Client: My target is the [ribosomal protein bS18]-alanine N-acetyltransferase from a Gammaproteobacteria bacterium.

Target sequence: MTPECMTLADVPRVAFIESRVSLSPWSQAIFRDCLKAKYHCWVYRADQVSAYLVLSCAAEEAHLLNIAVDPKEQGKGLGGKFLDFAIAQGREERVRRIFLEVRPSNRRAQALYRSRGFALLHERKDYYGPPHPENALVFFLDL

Starting minibinder: SKRKLLSQRLMAEFRPSIDFREIDKDEALELFERRLDSFVDDYVALTGADKDEVRDDFKDFIDEYLDEQFESGAGEFSILEFVEKALDYFD

Here is the predicted structure of the unmutated complex.
């Protein structure tokens, strides 16, 4: 199945998934702002949205700002396929490096990123705020 | 362009889900100031500007921005609006 462009109609469902998978969930307003800013916002639709990503590309850099899979659809390799798609989008945009942040406590996501060649760059202190404060690990991938 | 790169960095730094109707200004200020150093570092790295000056300017901008949001009775935080206003303030 092929990812599709996120639309305003997707935002309520995307935000619902976000509220279930994130310790610091984005609001609908943030997703709408990303669409207005023309970031690369994609969804994976079966019967309904089951995964989404937001990628920002500027000059030679990209930032994977968000990527998530509906808990009910996890364990099917969809996260890896969607990460591969994000990397491919970066290459299409002629990006030389992709950055992302991840909680140290999110070992599953870290393992996925490492499996695709992402490496640890540094750590940002107190990056994630209340109610679940945590540093961020900054990962990068050279294309 | 530098503006697009800074916009990208600011949007990465300010991802909180905030509804101004549910918190007060002191709480909002704390949330925004926690992310201040990351933005300042990115801005200095991209522009070469003086770090202390940038920090002071961003603190002033945040205070003014939050006053405006609370006085207008704003609802959900708009990261795009915040970023555009911040970049205009630094121009």
């Amino acid at each position: 199945m092929t990812p599709e462009c996120m639309t305003l109609a997707d935002v309520p469902r995307v935000a619902f998934i976000e509220s279930r998978v994130s310790l610091s969930p984005w609001s609908q307003a943030i997703f709408r702002d990303c669409l207005k800013a023309k970031y690369h916002c994609w969804v994976y639709r079966a019967d309904q949205v089951s995964a989404y990503l937001v990628l920002s590309c500027a000059a030679e850099e990209a930032h994977l700002l968000n990527i998530a899979v509906d808990p009910k659809e996890q364990g099917k390799g969809l996260g890896g396929k969607f990460l591969d798609f994000a990397i491919a989008q970066g290459r299409e945009e002629r990006v030389r490096r992709i950055f992302l942040e991840v909680r140290p406590s999110n070992r599953r996501a870290q393992a996925l990123y490492r499996s695709r060649g992402f490496a640890l760059l540094h750590e940002r202190k107190d990056y994630y705020g209340p109610p679940h404060p945590e540093n961020a690990l900054v990962f990068f991938l050279d294309l | 362009s530098k503006r697009k790169l800074l916009s990208q960095r600011l949007m990465a730094e300010f991802r909180p889900s905030i509804d101004f109707r549910e918190i007060d200004k002191d709480e909002a200020l704390e949330l925004f100031e926690r992310r201040l150093d990351s933005f300042v570092d990115d801005y200095v790295a991209l522009t070469g500007a003086d770090k202390d000056e940038v920090r002071d300017d961003f603190k002033d901008f945040i205070d003014e921005y939050l006053d405006e949001q609370f006085e207008s009775g704003a609802g959900e935080f708009s990261i795009l609006e915040f970023v555009e206003k911040a970049l205009d303030y630094f121009d």

Consultant: The structures and binding changes discussed here are all computed, and none is confirmed by measurement.

Client: Can I order L80A without worrying about losing binding?

Consultant: No, binding is predicted to drop. Leu80, in the binder's fourth helix, rests against target Asp33. Alanine leaves no reliable bound model, perhaps because a methyl group covers too little of that target helix.

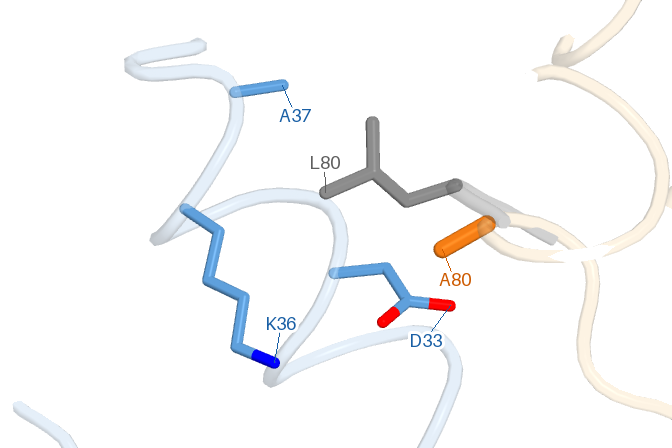
L80A beside target Asp33, Lys36 and Ala37, with the old side chain gray, the new one orange and target residues blue. These views use one predicted model apiece and draw its polar contacts as dashes; a bond that most other predictions lack is treated as absent in the text.

Client: Does I79L retain less affinity than the parent?

Consultant: Yes, less is predicted. Binder Ile79 touches target Ile30, while the leucine variant cannot be placed with confidence. The two are equally large, so branching may matter.

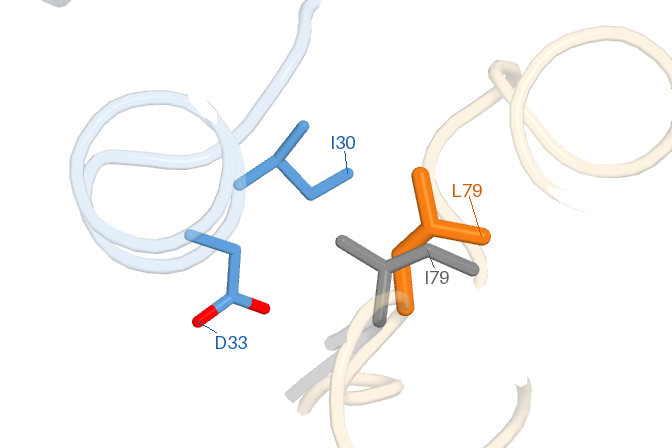
I79L with target Ile30 and Asp33.

Client: Can P16I be regarded as beneficial for engaging the target?

Consultant: Yes, in the prediction, so it enters the parent. Pro16, in the loop after the binder's first helix, has no lasting contact. Isoleucine only grazes target Ile30, but binder Ser17 gains a hydrogen bond to the backbone of target Ser27. Removing proline may let the loop settle.

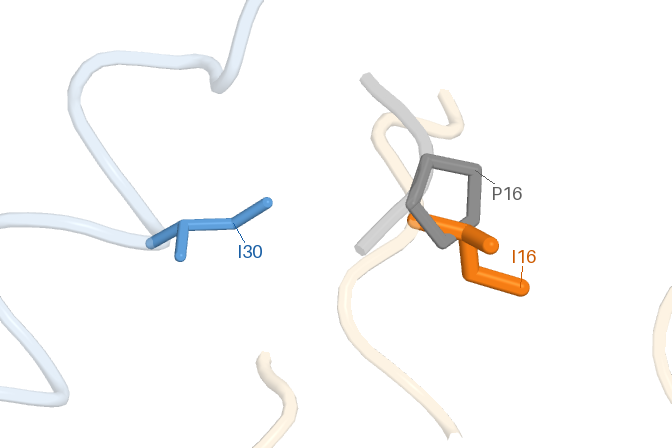
P16I with target Ile30.

Client: Will Q8M let the binder engage more strongly?

Consultant: Yes, more strongly as modelled, and it is kept. Gln8, in the first helix, touches target Ser56 and Ala58, hydrogen bonding to the latter's backbone. Methionine gives up that bond but also reaches Cys57 and Glu61. Its flexible, nonpolar chain seems to suit this strand surface.

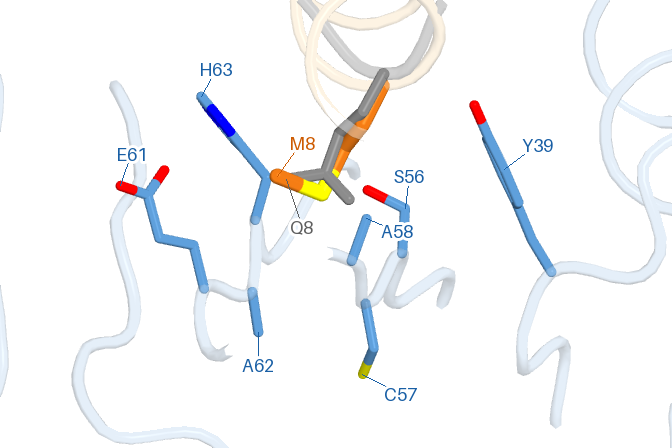
Q8M with target Ser56, Cys57, Ala58, Glu61 and nearby residues.

Client: Does R15A make this a better binder?

Consultant: No, a worse one is predicted. The binder's loop residue Arg15 lies against target Trp26 and Leu65, forms a salt bridge with Glu101, and hydrogen bonds to Tyr127 and the Leu65 backbone. Alanine contacts only Trp26. Binder Glu13 also ends up near Glu101, so the lost positive charge probably matters.

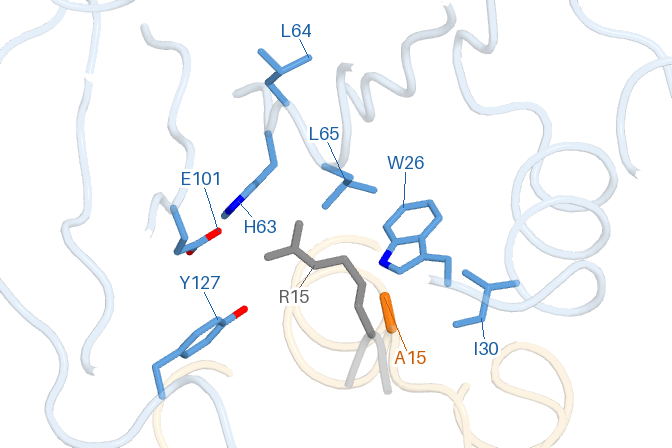
R15A with target Trp26, Leu65, Glu101, Tyr127 and nearby residues.

Client: Where does S38N land relative to the parent?

Consultant: On par in the prediction, so the parent stays. Ser38, in the second helix, just brushes target Arg124. Asparagine makes fuller contact and binder Arg34 meets target Asp126, without evident benefit.

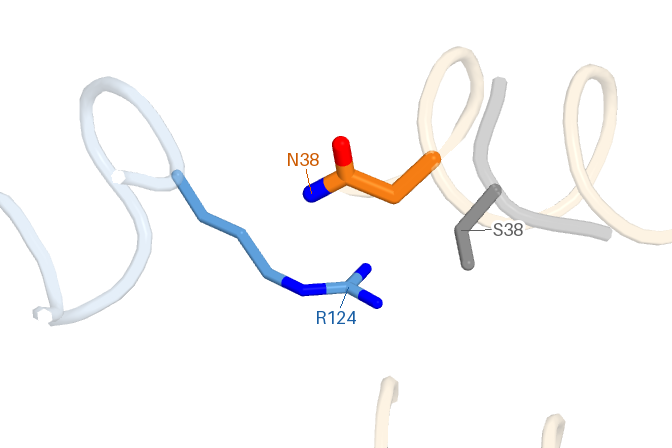
S38N with target Arg124.

Client: Can I order L80F without risking binding?

Consultant: No, a large drop is predicted. Binder Leu80 now lies against target Asp33 and Lys36, with its backbone hydrogen bonded to Asp33. Phenylalanine yields no trustworthy arrangement. Taken with alanine, this suggests a need for a medium-sized aliphatic side chain.

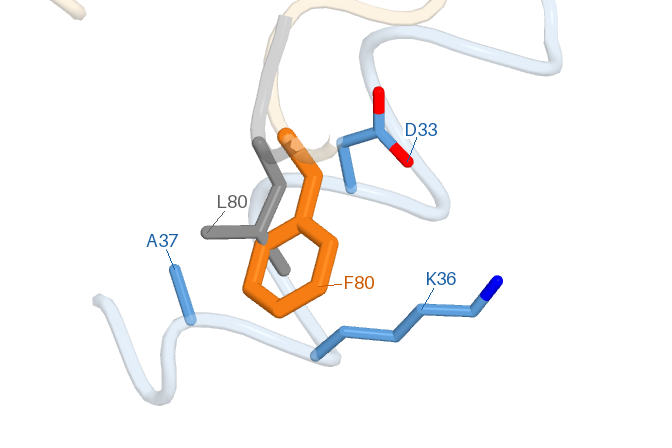
L80F with target Asp33, Lys36 and Ala37.

Client: Does I79Q retain less affinity than the parent?

Consultant: Yes, far less is expected. In this parent, Ile79 meets target Asp33 through close contact and a backbone hydrogen bond. With glutamine the bound position is uncertain. A flexible, polar chain may fail to hold this end of the helix in place.

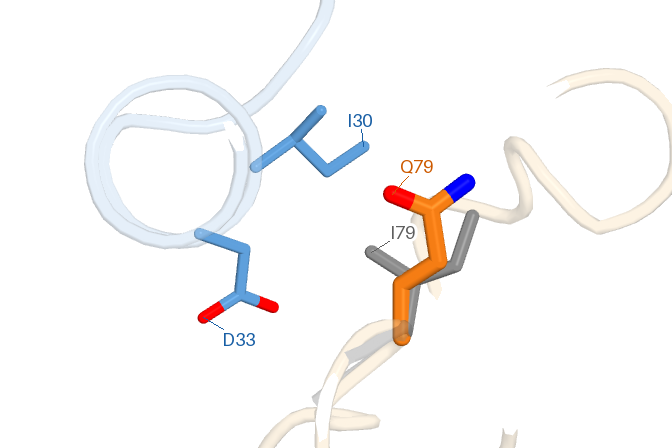
I79Q with target Ile30 and Asp33.

Client: Can S38W be regarded as beneficial?

Consultant: No, it is predicted to be inconsequential. Tryptophan leans on target Arg124 and Tyr127, where serine only skims Arg124. As with asparagine, more contact brings no gain, so the position seems tolerant.

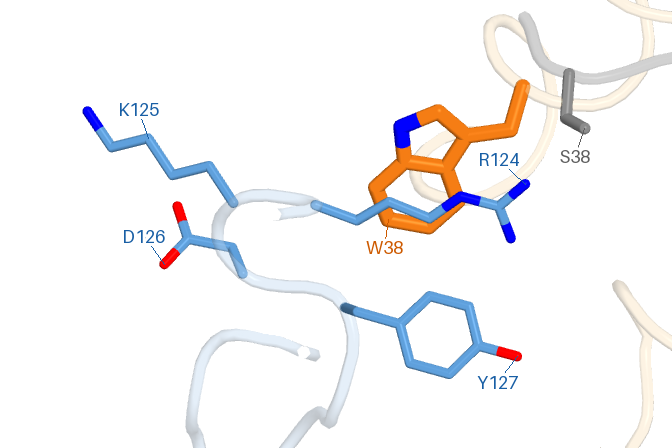
S38W with target Arg124, Lys125, Asp126 and Tyr127.

Client: Will K4Y let the binder engage more strongly?

Consultant: No, less strongly by prediction. Lys4, early in the first helix, touches target Ala58, and so does tyrosine. The contacts do not explain the loss.

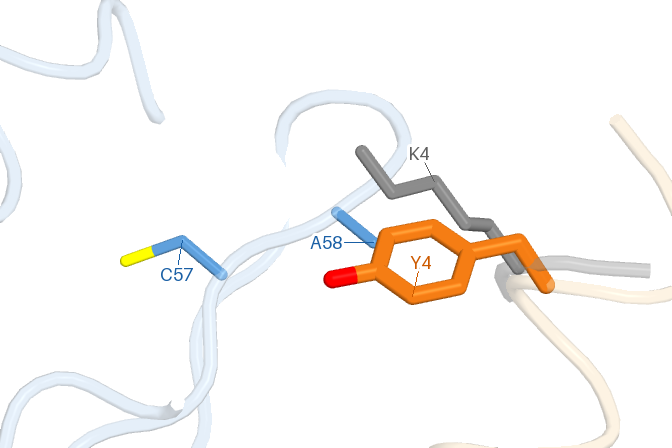
K4Y with target Cys57 and Ala58.

Client: Does M11F make this a better binder?

Consultant: Yes, the predictions say so, and it joins the parent. Met11, in the first helix, contacts target Tyr39. Phenylalanine keeps that and adds Asp33, Cys34 and Leu65, while binder Leu5 gains contact with target Glu61. The ring probably fills this largely hydrophobic site more completely.

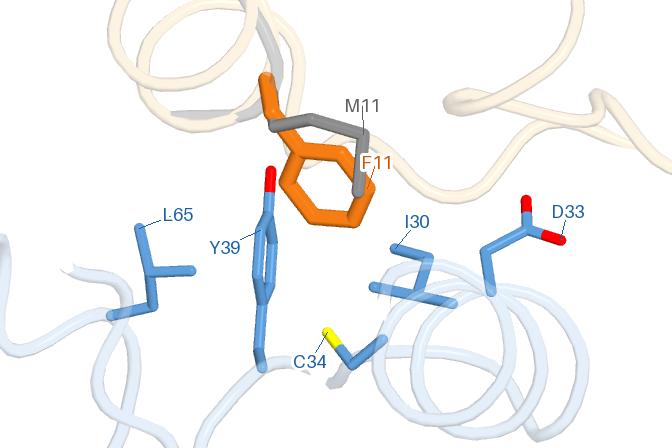
M11F with target Ile30, Asp33, Cys34, Tyr39 and Leu65.

Client: Where does E13I land relative to the parent?

Consultant: Above it in the prediction, so it carries forward. Glu13, late in the first helix, forms a salt bridge with target Arg124 but sits near the like-charged Glu101. Isoleucine has neither interaction, and its backbone hydrogen bonds to target Tyr127. Binder Arg35 gains a hydrogen bond to Tyr127 as Arg15 loses one, and Met8 reaches target His63. Relief of repulsion plausibly outweighs the lost bridge.

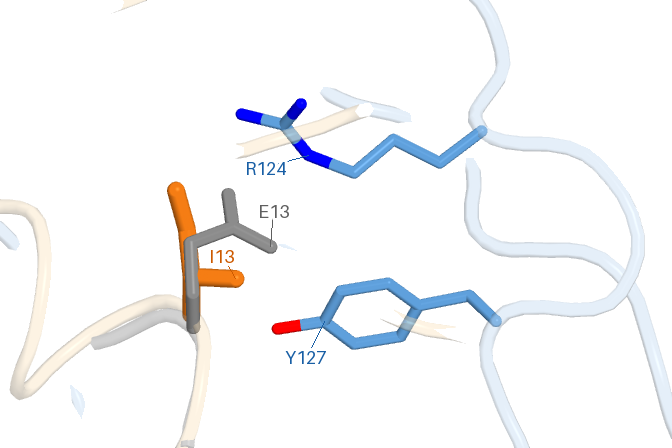
E13I with target Arg124 and Tyr127.

Client: Can I order M8T and count on keeping binding?

Consultant: No, the modelled binding drops. Binder Met8 spans target Ser56, Cys57, Ala58, Glu61 and His63, whereas threonine only hydrogen bonds to Ser56. As with glutamine, a polar bond seems a poor trade for broad nonpolar coverage.

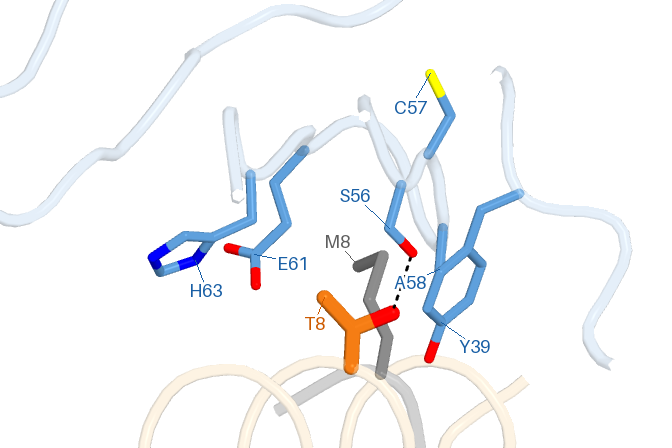
M8T with target Ser56, Cys57, Ala58, Glu61, His63 and Tyr39.

Client: Does I79Y retain less affinity than the parent?

Consultant: Yes, far less is predicted. Tyrosine keeps isoleucine's contact and backbone bond with target Asp33. Elsewhere, binder Met8 loses target His63, Phe11 loses Asp33, and Arg35 loses a hydrogen bond to Tyr127. The ring may shift the whole binder. With leucine and glutamine also faring badly, isoleucine's particular shape seems important.

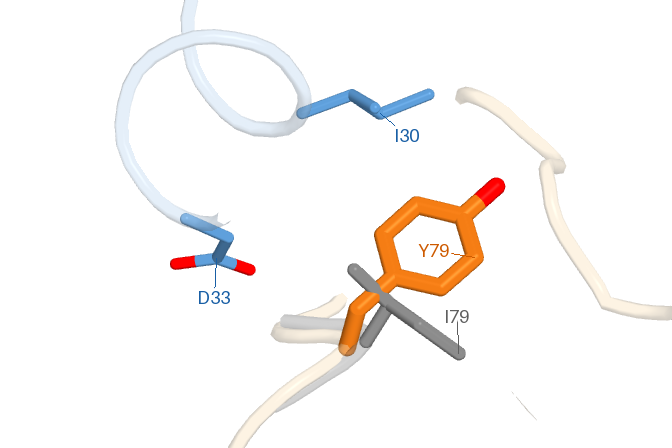
I79Y with target Ile30 and Asp33.

Client: Can L5Y be regarded as beneficial?

Consultant: No, it is predicted to be detrimental. Like Leu5 in the first helix, tyrosine touches target Ala59 and Glu61, and it adds a hydrogen bond to Glu61. However, binder Arg9 loses its salt bridge with Glu61 and sits near the target's positive Arg124, while Met8 loses His63. The new bond apparently displaces a more useful pairing.

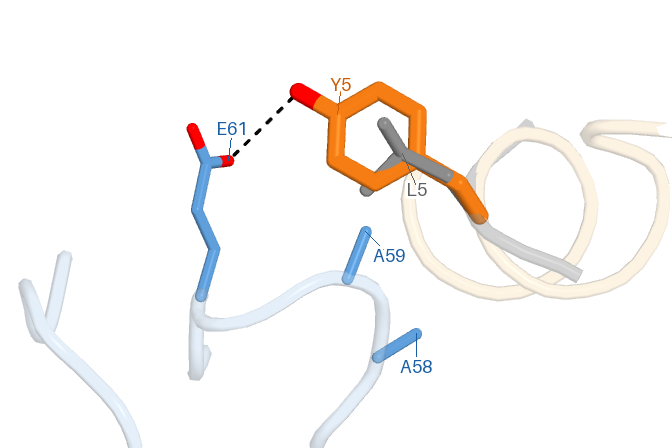
L5Y with target Ala58, Ala59 and Glu61.

Client: Will R15K let the binder engage more strongly?

Consultant: No, about as strongly in the model, so arginine stays. Lysine preserves the contacts with target Trp26 and Leu65 and the salt bridge with Glu101, trading the hydrogen bond to the Leu65 backbone for one to Tyr127. Given the alanine result, length and positive charge appear to be what count.

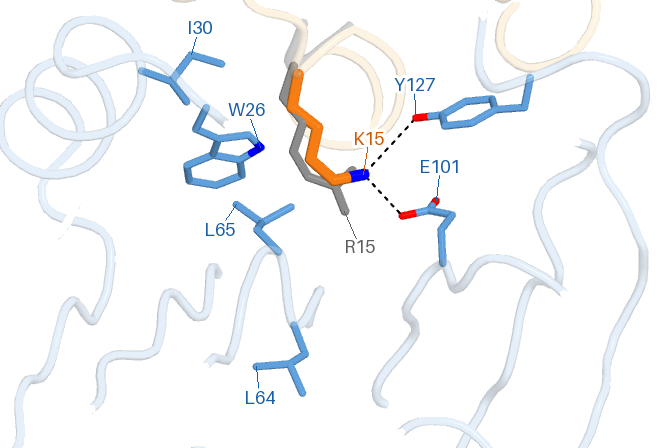
R15K with target Trp26, Leu65, Glu101, Tyr127 and nearby residues.

Client: Does L31G make this a better binder?

Consultant: No, it is predicted to be no different. Leu31, in the second helix, hardly reaches target Pro130, and glycine makes no lasting contact. Other contacts reshuffle, but this side chain seems to contribute little.

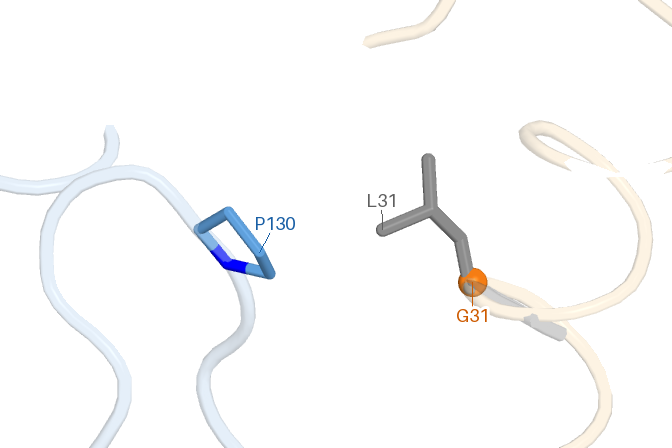
L31G with target Pro130.

Client: Where does I13V land relative to the parent?

Consultant: On par, as computed. Valine keeps the backbone hydrogen bond to target Tyr127. Either uncharged side chain serves, which fits the idea that removing glutamate is what helps.

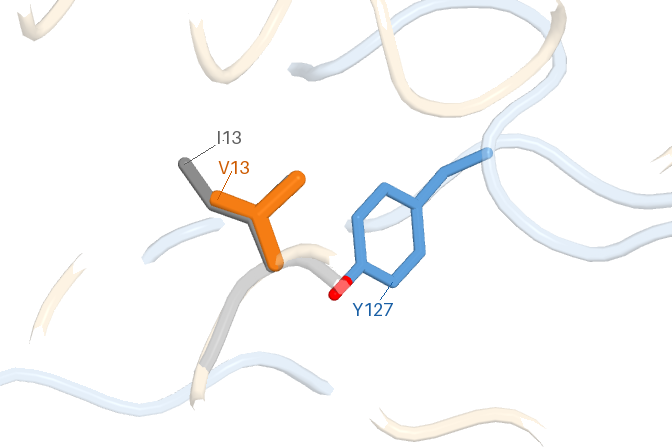
I13V with target Tyr127.

Client: Can I order L31M without worrying about losing binding?

Consultant: Yes, binding is expected to hold steady, and the parent stays. Methionine loses leucine's faint touch on target Pro130. Binder Arg34 gains contact with target Asp126 and Tyr127, while Ser38 loses a hydrogen bond to Arg124. Like glycine, it points to a peripheral position.

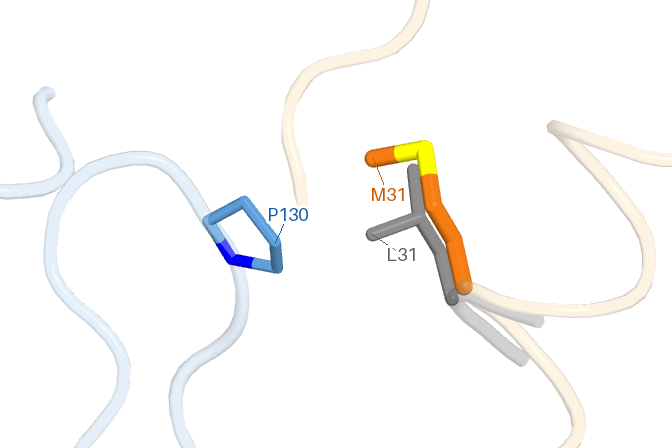
L31M with target Pro130.

Client: Which design is best overall?

Consultant: Q8M/M11F/E13I/P16I, which is predicted to bind far better than the start, with a confidently modelled interface.

Final sequence: SKRKLLSMRLFAIFRISIDFREIDKDEALELFERRLDSFVDDYVALTGADKDEVRDDFKDFIDEYLDEQFESGAGEFSILEFVEKALDYFD

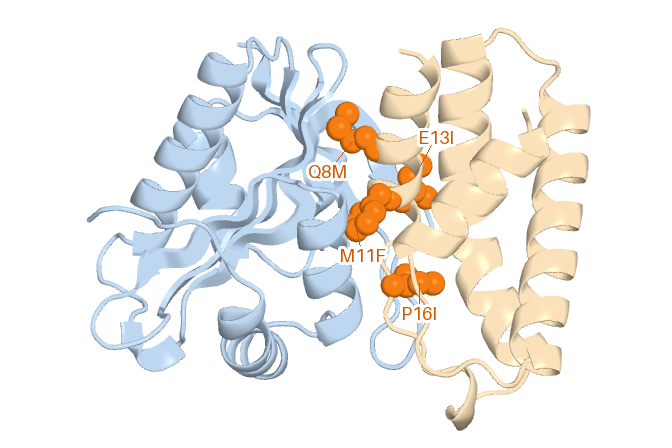
The final complex, with the target pale blue, the binder pale orange and side chains that differ from the start as orange spheres.

Client: What does this target want from a binder?

Consultant: The predictions favor a long, nonpolar methionine at binder position 8 across the target's Ser56 to His63 strands, and an aromatic ring at 11 against target Cys34, Tyr39 and Leu65. They favor a long, positive side chain at 15 for target Glu101, an uncharged isoleucine or valine at 13, and isoleucine over proline at 16. Binder Ile79 and Leu80 are best retained against target Asp33, as is Leu5, which leaves Arg9 paired with target Glu61.

The predictions argue against polar residues at 8, glutamate at 13, alanine at 15, tyrosine at 4 or 5, and every replacement tried at 79 and 80. Positions 31 and 38 tolerate the substitutions tried but gain nothing from them.